The starting design was a nanobody whose three CDR loops rested on a largely helical, acid-rich face of the DNA protection during starvation protein from Bacilli.

Target: MKTINSVDTKEFLNHQVANLNVFTVKIHQIHWYMRGHNFFTLHEKMDDLYSEFGEQMDEVAERLLAIGGSPFSTLKEFLENASVEEAPYTKPKTMDQLMEDLVGTLELLRDEYKQGIELTDKEGDDVTNDMLIAFKASIDKHIWMFKAFLGKAPLE

Starting design: QVQLVESGGGLVQAGGSLRLACIASGRGFRSFSMAWFRQAPGKEREFVAAISRNGETTYYGESVKGRFTISRDNAKNTVYLQMNRLKPEDTAVYFCAATRLFRIDDLTESDFDFWGQGTQVTVSS

Predicted starting complex, target first:
């Protein structure tokens, strides 16, 4: 038996349940309001992201249950506990502005997952650690690809 | 984003107690680990105590361990510092700070992105 899954690991996972719920709402906002160049391709890409992060959300919540935690499960809880920010769509935004916001959110998740990887390694929770490594790797790839869409140079 | 306002400072005799409060406004209080730092005149800011997002894990600087207790009330968006058996060397401006880091040990000033304006605590002999 490994070192007991600490309150810190359960707290971290539940925070990500909240983050991922708010993020999927943000992905839909981008999906619905995007306009302009590359619309058809990026519109479909948002569906892919929605599916992927929905699956991550479910796996995080189920891992939390498996280690004895209780996932947040209401919209109020998600909003109160998430680091991911949201705002009503009140002004038109360019495709670049929407993709910049998406990248910023992905970077927030990446940085938090990095902390979760360190936390679970310290606690000896190999299963959670492995899951978070896989999810962060996918997030790293998305950040690279959307930055490339924005024309960012590798050293920018 | 998050704004922090400290209160509860003042003048107290050595051996006395004070309770500081830090009220957060804005969104996302529950998404932060919280800490207290202090700064005596002419000195660098010193870590005092930190508390996890759900309030269940705490960490204390060696100079205050056993005398100070950090707590938080997430329903009121407030962090507290209960200071007991105060000494003249506890005299400082006390700052509330917020971080998105999940760890609460080995924190330094640079780990925190959001700070209050500070509240003066003066301990007379």
């Amino acid at each position: 038996m490994k070192t007991i899954n600490s309150v810190d690991t359960k707290e971290f996972l539940n925070h990500q349940v909240a983050n991922l719920n708010v993020f999927t709402v943000k992905i839909h906002q981008i999906h619905w309001y995007m306009r302009g160049h590359n619309f058809f391709t990026l519109h479909e890409k948002m569906d892919d992201l929605y599916s992927e992060f929905g699956e991550q959300m479910d796996e995080v919540a189920e891992r939390l249950l498996a280690i004895g935690g209780s996932p947040f499960s209401t919209l109020k809880e998600f909003l109160e506990n998430a680091s991911v920010e949201e705002a009503p769509y009140t002004k038109p935004k360019t495709m670049d502005q929407l993709m910049e916001d998406l990248v910023g959110t992905l970077e927030l998740l990446r940085d938090e997952y990095k902390q979760g990887i360190e936390l679970t390694d310290k606690e000896g929770d190999d299963v959670t650690n492995d899951m978070l490594i896989a999810f962060k790797a996918s997030i790293d790839k998305h950040i690279w690809m959307f930055k490339a869409f924005l024309g960012k140079a590798p050293l920018e | 984003q998050v704004q922090l306002v400290e209160s509860g400072g003042g003048l107290v005799q050595a051996g006395g107690s004070l309770r500081l409060a830090c009220i957060a406004s804005g969104r996302g209080f529950r998404s932060f680990s919280m800490a207290w730092f202090r700064q005596a005149p002419g000195k660098e800011r010193e870590f005092v105590a930190a508390i996890s997002r759900n309030g269940e894990t705490t960490y204390y600087g060696e100079s205050v361990k056993g005398r100070f207790t950090i707590s938080r009330d997430n329903a009121k968006n407030t962090v507290y510092l209960q200071m007991n058996r105060l000494k003249p060397e506890d005299t400082a401006v006390y700052f509330c700070a917020a971080t998105r880091l999940f760890r609460i040990d080995d924190l330094t000033e640079s780990d925190f992105d959001f700070w209050g304006q500070g509240t003066q605590v003066t301990v007379s002999s």

In CDR1, R30 paired with target E80, while the CDR2 backbone hydrogen-bonded to target E11. In CDR3, F102 lay against target F12, H15, E112 and Q115, and D105 paired with target K122. Every structure and binding outcome here was computed, and none was measured.

Trial 1, R30T+T57K+L101Y, altered the salt bridge to target E80, a CDR2 threonine without a steady partner, and a CDR3 leucine resting on target Q115. The combination seemed highly unfavorable to predicted binding. No reliable pose emerged, perhaps because threonine lacks arginine's reach and charge.

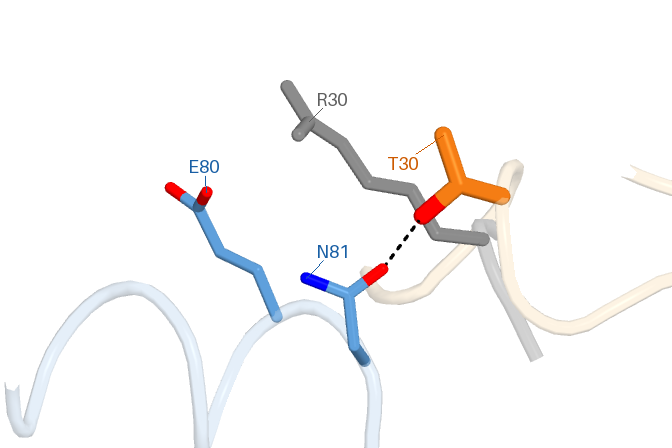
R30T beside target E80 and N81, with the old side chain gray, the new one orange and target residues blue. Here and below, any dashes link polar atoms that lie close in one sampled model; the text counts only contacts that most of the models share.

Trial 2, R27L+S52Y+L101G+F102V, replaced an arginine bonded to the backbone of target L79, a serine grazing target E11, and two residues against target Q115. Once these were introduced, the nanobody became a far weaker predicted binder. Its placement was uncertain, and glycine and valine may have left too little surface for packing.

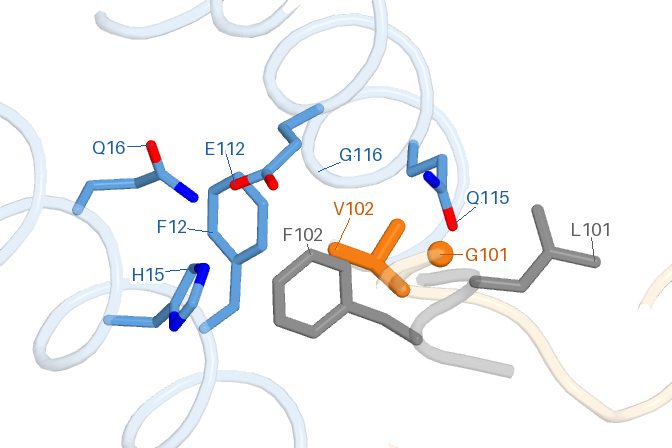
L101G+F102V overlaid on the earlier pose, near target F12, H15 and Q115.

Trial 3, R30Y+L101D, changed the contacts with target E80, N81 and Q115. This variant's modelled binding was far weaker than that of the best design so far. It found no clear pose, plausibly because losing a positive charge and adding a negative one suits an acidic surface poorly.

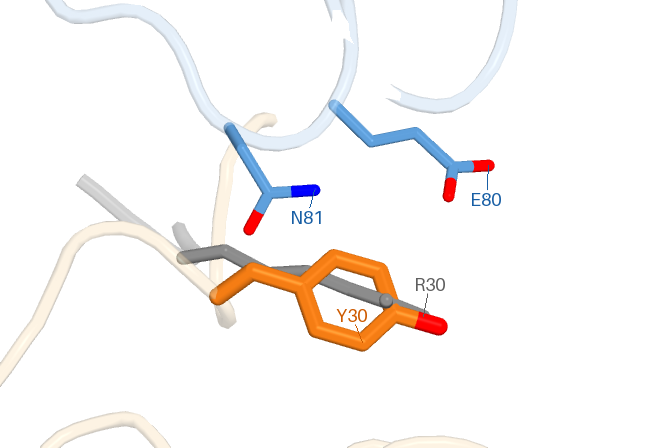
R30Y beside target E80 and N81.

Trial 4, R53Y+L101R, replaced residues lying against target E11 and Q115, respectively. Were the binder to take on both, the expected result would be a large loss of binding. No dependable contacts were modelled, though removing a positive charge near target E11 may have mattered.

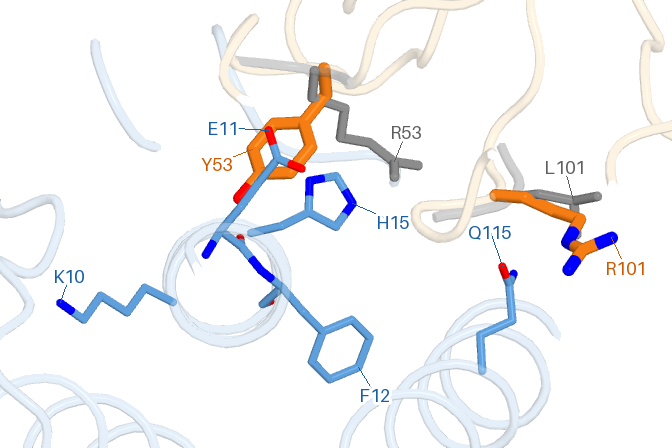
R53Y+L101R overlaid on the earlier pose, near target E11, H15 and Q115.

Trial 5, R27Y+S52A+F102P, altered the contacts with target L79 and E11 and the ring beside target F12 and H15. The set appeared very damaging to predicted binding. The pose was unresolved; proline, lacking both an aromatic ring and a backbone NH, probably substituted poorly for phenylalanine.

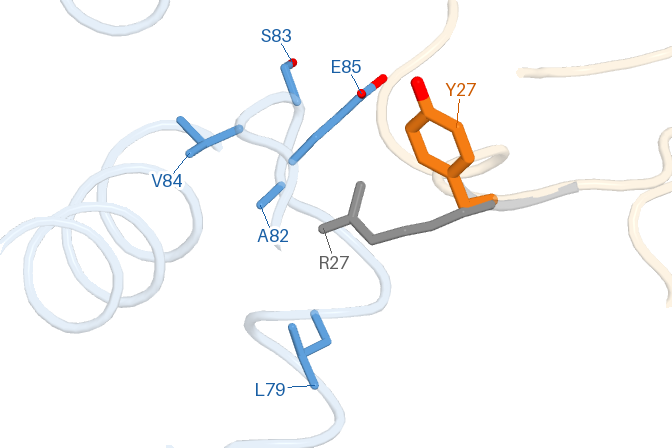
R27Y overlaid on the earlier pose, near target L79 and E85.

Trial 6, R27Y+S31Q+L101N+F102L, revisited the contacts with target L79, Q115 and the F12 patch, and enlarged a serine skimming target H15 and N81 through S83. With these in place, computed binding became far weaker. No convincing pose remained, hinting that leucine's hydrophobicity could not stand in for a flat ring, although its effect was not isolated.

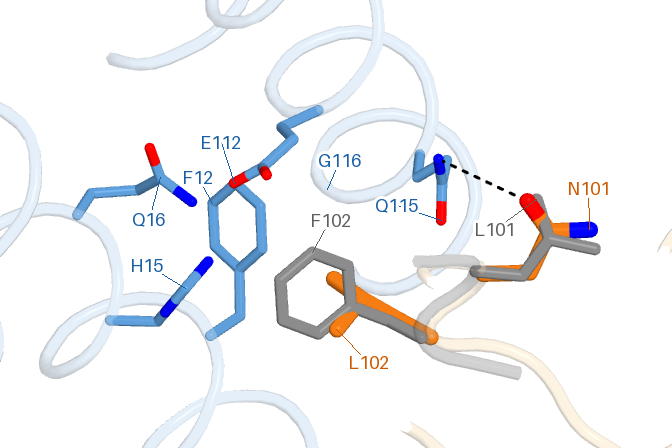
L101N+F102L near target F12, H15 and Q115.

Trial 7, R30K+R100N+R103Y, replaced three arginines: one paired with target E80, one brushing target S83 and Q115, and one without a steady partner. Predicted binding fell far below that of the best design so far. Placement was doubtful even though lysine kept one charge, so its shorter reach or the two lost charges may have contributed.

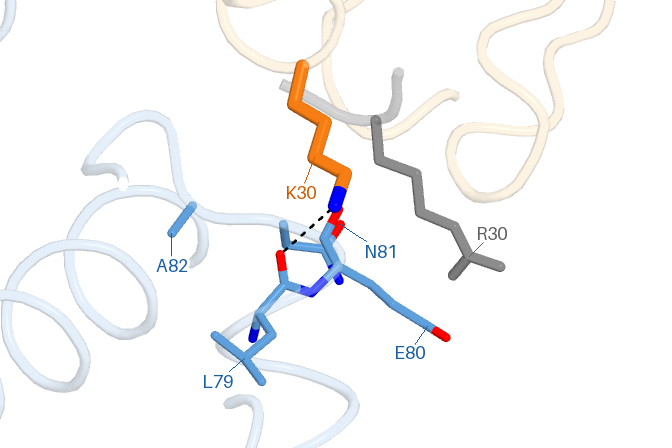
R30K beside target E80 and N81.

Trial 8, R27M+N54K+T57N+D105W, changed residues bonded to target L79, E11 and K122, along with the unengaged T57. Adopting them would be expected to bring a large loss of binding. The model offered no trustworthy pose, possibly in part because tryptophan cannot form a salt bridge with target K122.

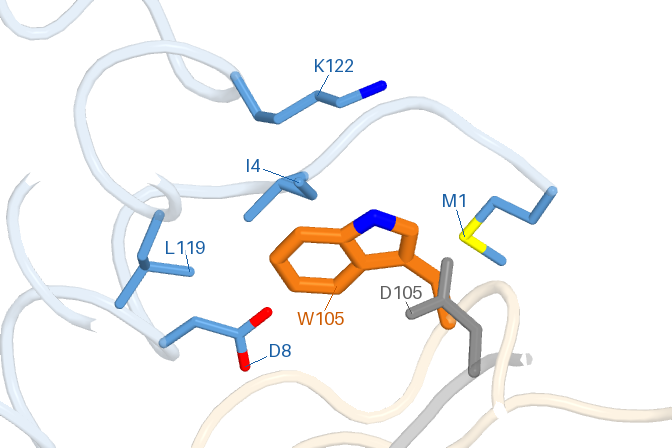
D105W near target L119 and K122.

Trial 9, S31A+N54S+R103I, replaced the serine skimming target H15, an asparagine against target E11, and the partnerless CDR3 arginine. The set seemed favorable to predicted binding and was carried forward. A31 kept the same light contacts, S54 added a hydrogen bond to target E11 alongside its backbone bond, and I103 settled against target E118 and L119. Binder S52 and T57 now bonded to target E11 and D8, respectively. Both hydroxyl-to-carboxylate bonding and new nonpolar packing plausibly helped.

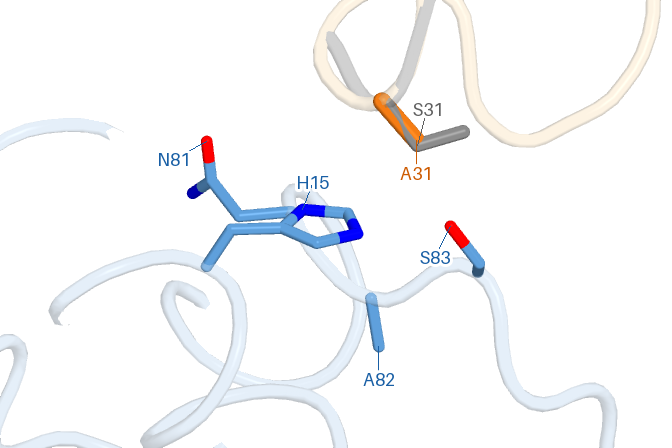
S31A near target H15, N81, A82 and S83.

Trial 10, S54R+R100K+L101R+F102D, altered the new serine at target E11, two light contacts with target Q115, and the ring against target F12. Once they were made, the design became a far weaker binder in the model. It had no settled pose, and aspartate probably fared badly between aromatic residues and target E112.

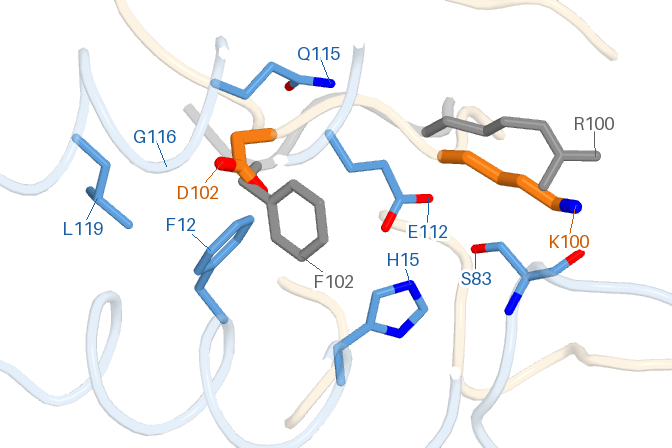
R100K+F102D overlaid on the earlier pose, near target F12, H15, E112 and Q115.

Trial 11, T57S+L101V+F102Y+I103F, made modest changes at the contacts with target D8, Q115, F12 and L119, respectively. This variant's computed binding was far below that of the best design so far. Its contacts could not be assigned, but tyrosine's hydroxyl or the bulkier residue 103 may have crowded the helices.

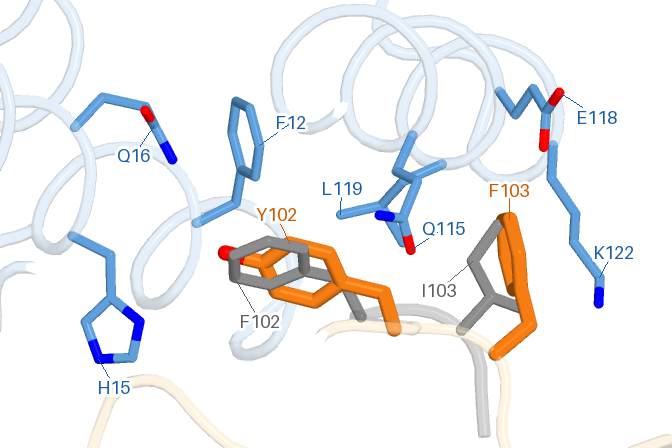
F102Y+I103F near target F12, H15, E118 and L119.

Trial 12, S52T+I103T, replaced a serine bonded to target E11 and the isoleucine against target E118 and L119. Taking on both would bring a predicted loss of binding. T52 only grazed target D8 and E11, and T103 scarcely reached target L119. The added methyl likely disturbed the hydrogen bond at 52, while a smaller, polar residue gave up packing at 103.

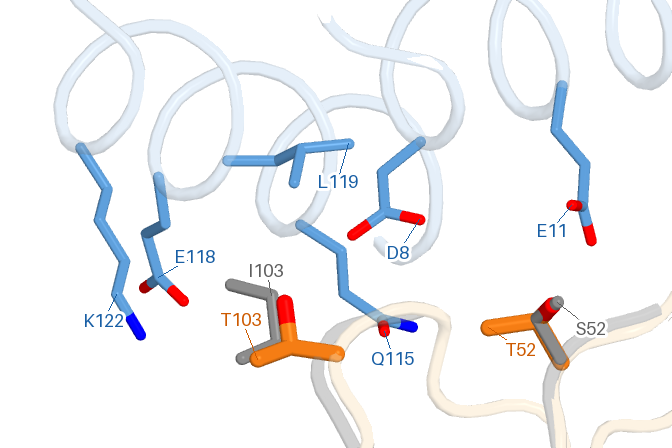
S52T+I103T near target D8, E11, E118 and L119.

Trial 13, T57S+R100N+L101K+D105E, changed the partners of target D8 and K122 and two residues brushing target Q115. Placed in the best design so far, they appeared favorable to predicted binding and were kept. S57 and E105 preserved the hydrogen bond and salt bridge, K101 stayed peripheral, and N100 gained a backbone hydrogen bond with target Q115. That bond or glutamate's longer reach may have helped. T57S and R100N had both appeared in losing sets, which shows how little a set's fate reveals about each member.

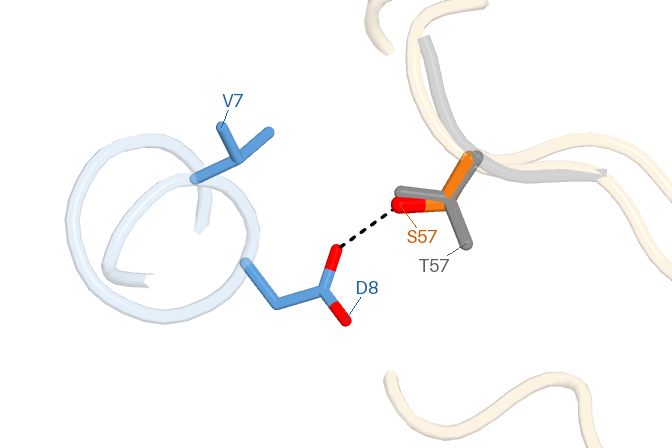
T57S beside target V7 and D8.

Trial 14, A31N+F102E, replaced the alanine skimming target H15 and E80 through S83, and the ring against target F12 and H15. With the pair introduced, modelled binding became far weaker. No firm pose survived, probably because glutamate removed aromatic packing and brought a like charge toward target E112.

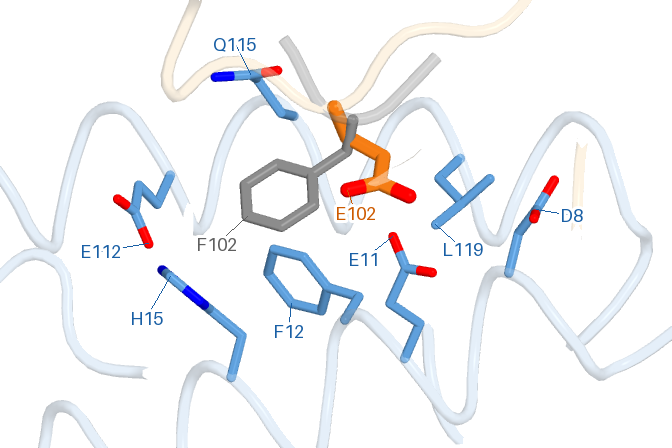
F102E overlaid on the earlier pose, near target F12, H15 and E112.

Trial 15, R53Q+S57G+N100R+I103T, altered contacts with target E11, D8, Q115 and L119, respectively. The variant's expected binding was far weaker than that of the best design so far. Its pose was uncertain; losing the hydroxyl at 57 and nonpolar bulk at 103 may have loosened two loops together.

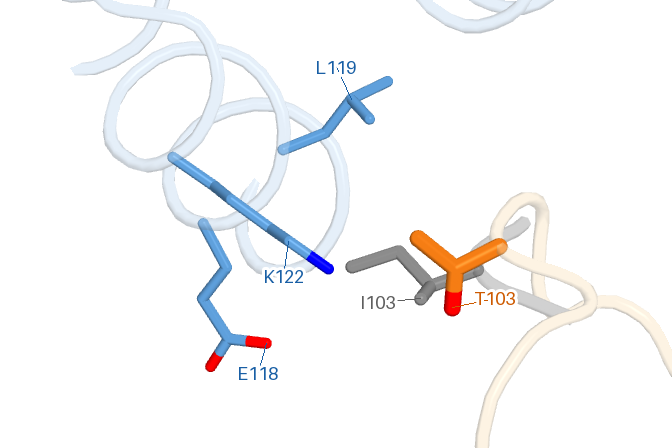
I103T near target E118, L119 and K122.

Trial 16, I104L+F112A, replaced two binder CDR3 residues with no steady target contact. Were the binder to take on both, the predicted result would be improved binding, and they were retained. Neither new residue engaged the target, although binder Y59 gained a hydrogen bond to target D8. Local contacts did not explain the gain, which may have reflected a shift in loop shape.

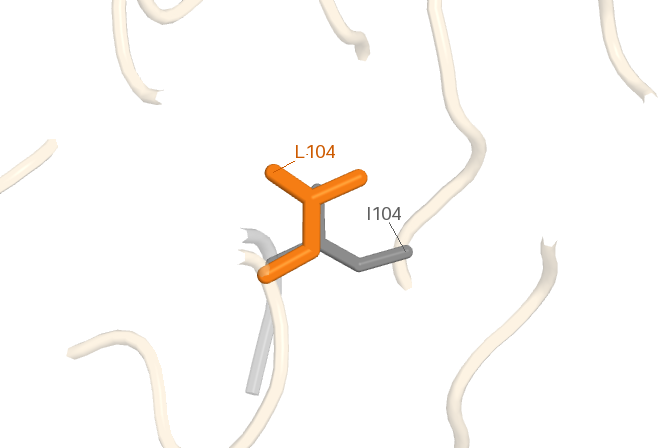
I104L, with no target residue close enough to be drawn.

The best design overall carried S31A+N54S+T57S+R100N+L101K+R103I+I104L+D105E+F112A. It had a confidently modelled interface and far better predicted binding than the start.

Final design: QVQLVESGGGLVQAGGSLRLACIASGRGFRAFSMAWFRQAPGKEREFVAAISRSGESTYYGESVKGRFTISRDNAKNTVYLQMNRLKPEDTAVYFCAATNKFILEDLTESDADFWGQGTQVTVSS

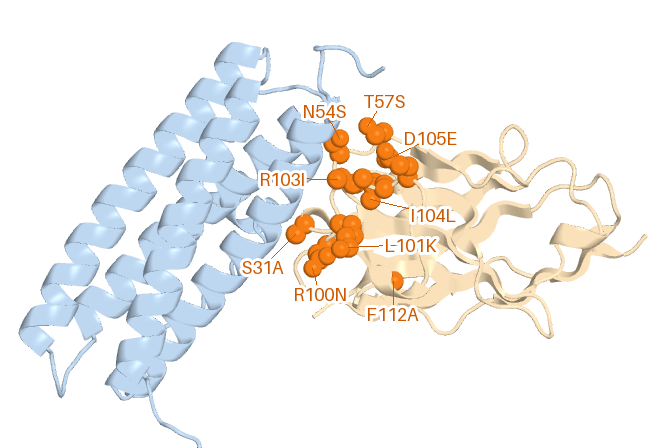
The final complex, with the target pale blue, the binder pale orange and the replaced side chains as orange spheres.

The predictions favored a compact nonpolar center in CDR3: F102 against target F12, H15, E112 and Q115, and I103 against target E118 and L119, with N100 adding a backbone bond to target Q115. In CDR2 they favored hydroxyl groups facing acids, with S52 and S54 flanking R53 at target E11, and S57 and Y59 at target D8. Complementary charges completed the interface, as R27, R30 and E105 paired with target E85, E80 and K122, respectively.

The predictions argued against replacing binder F102, R30 or R53, enlarging residue 31, or exchanging I103 for threonine or phenylalanine. Every variant that did so fared worse, although each carried other replacements, so these cautions remained inferences.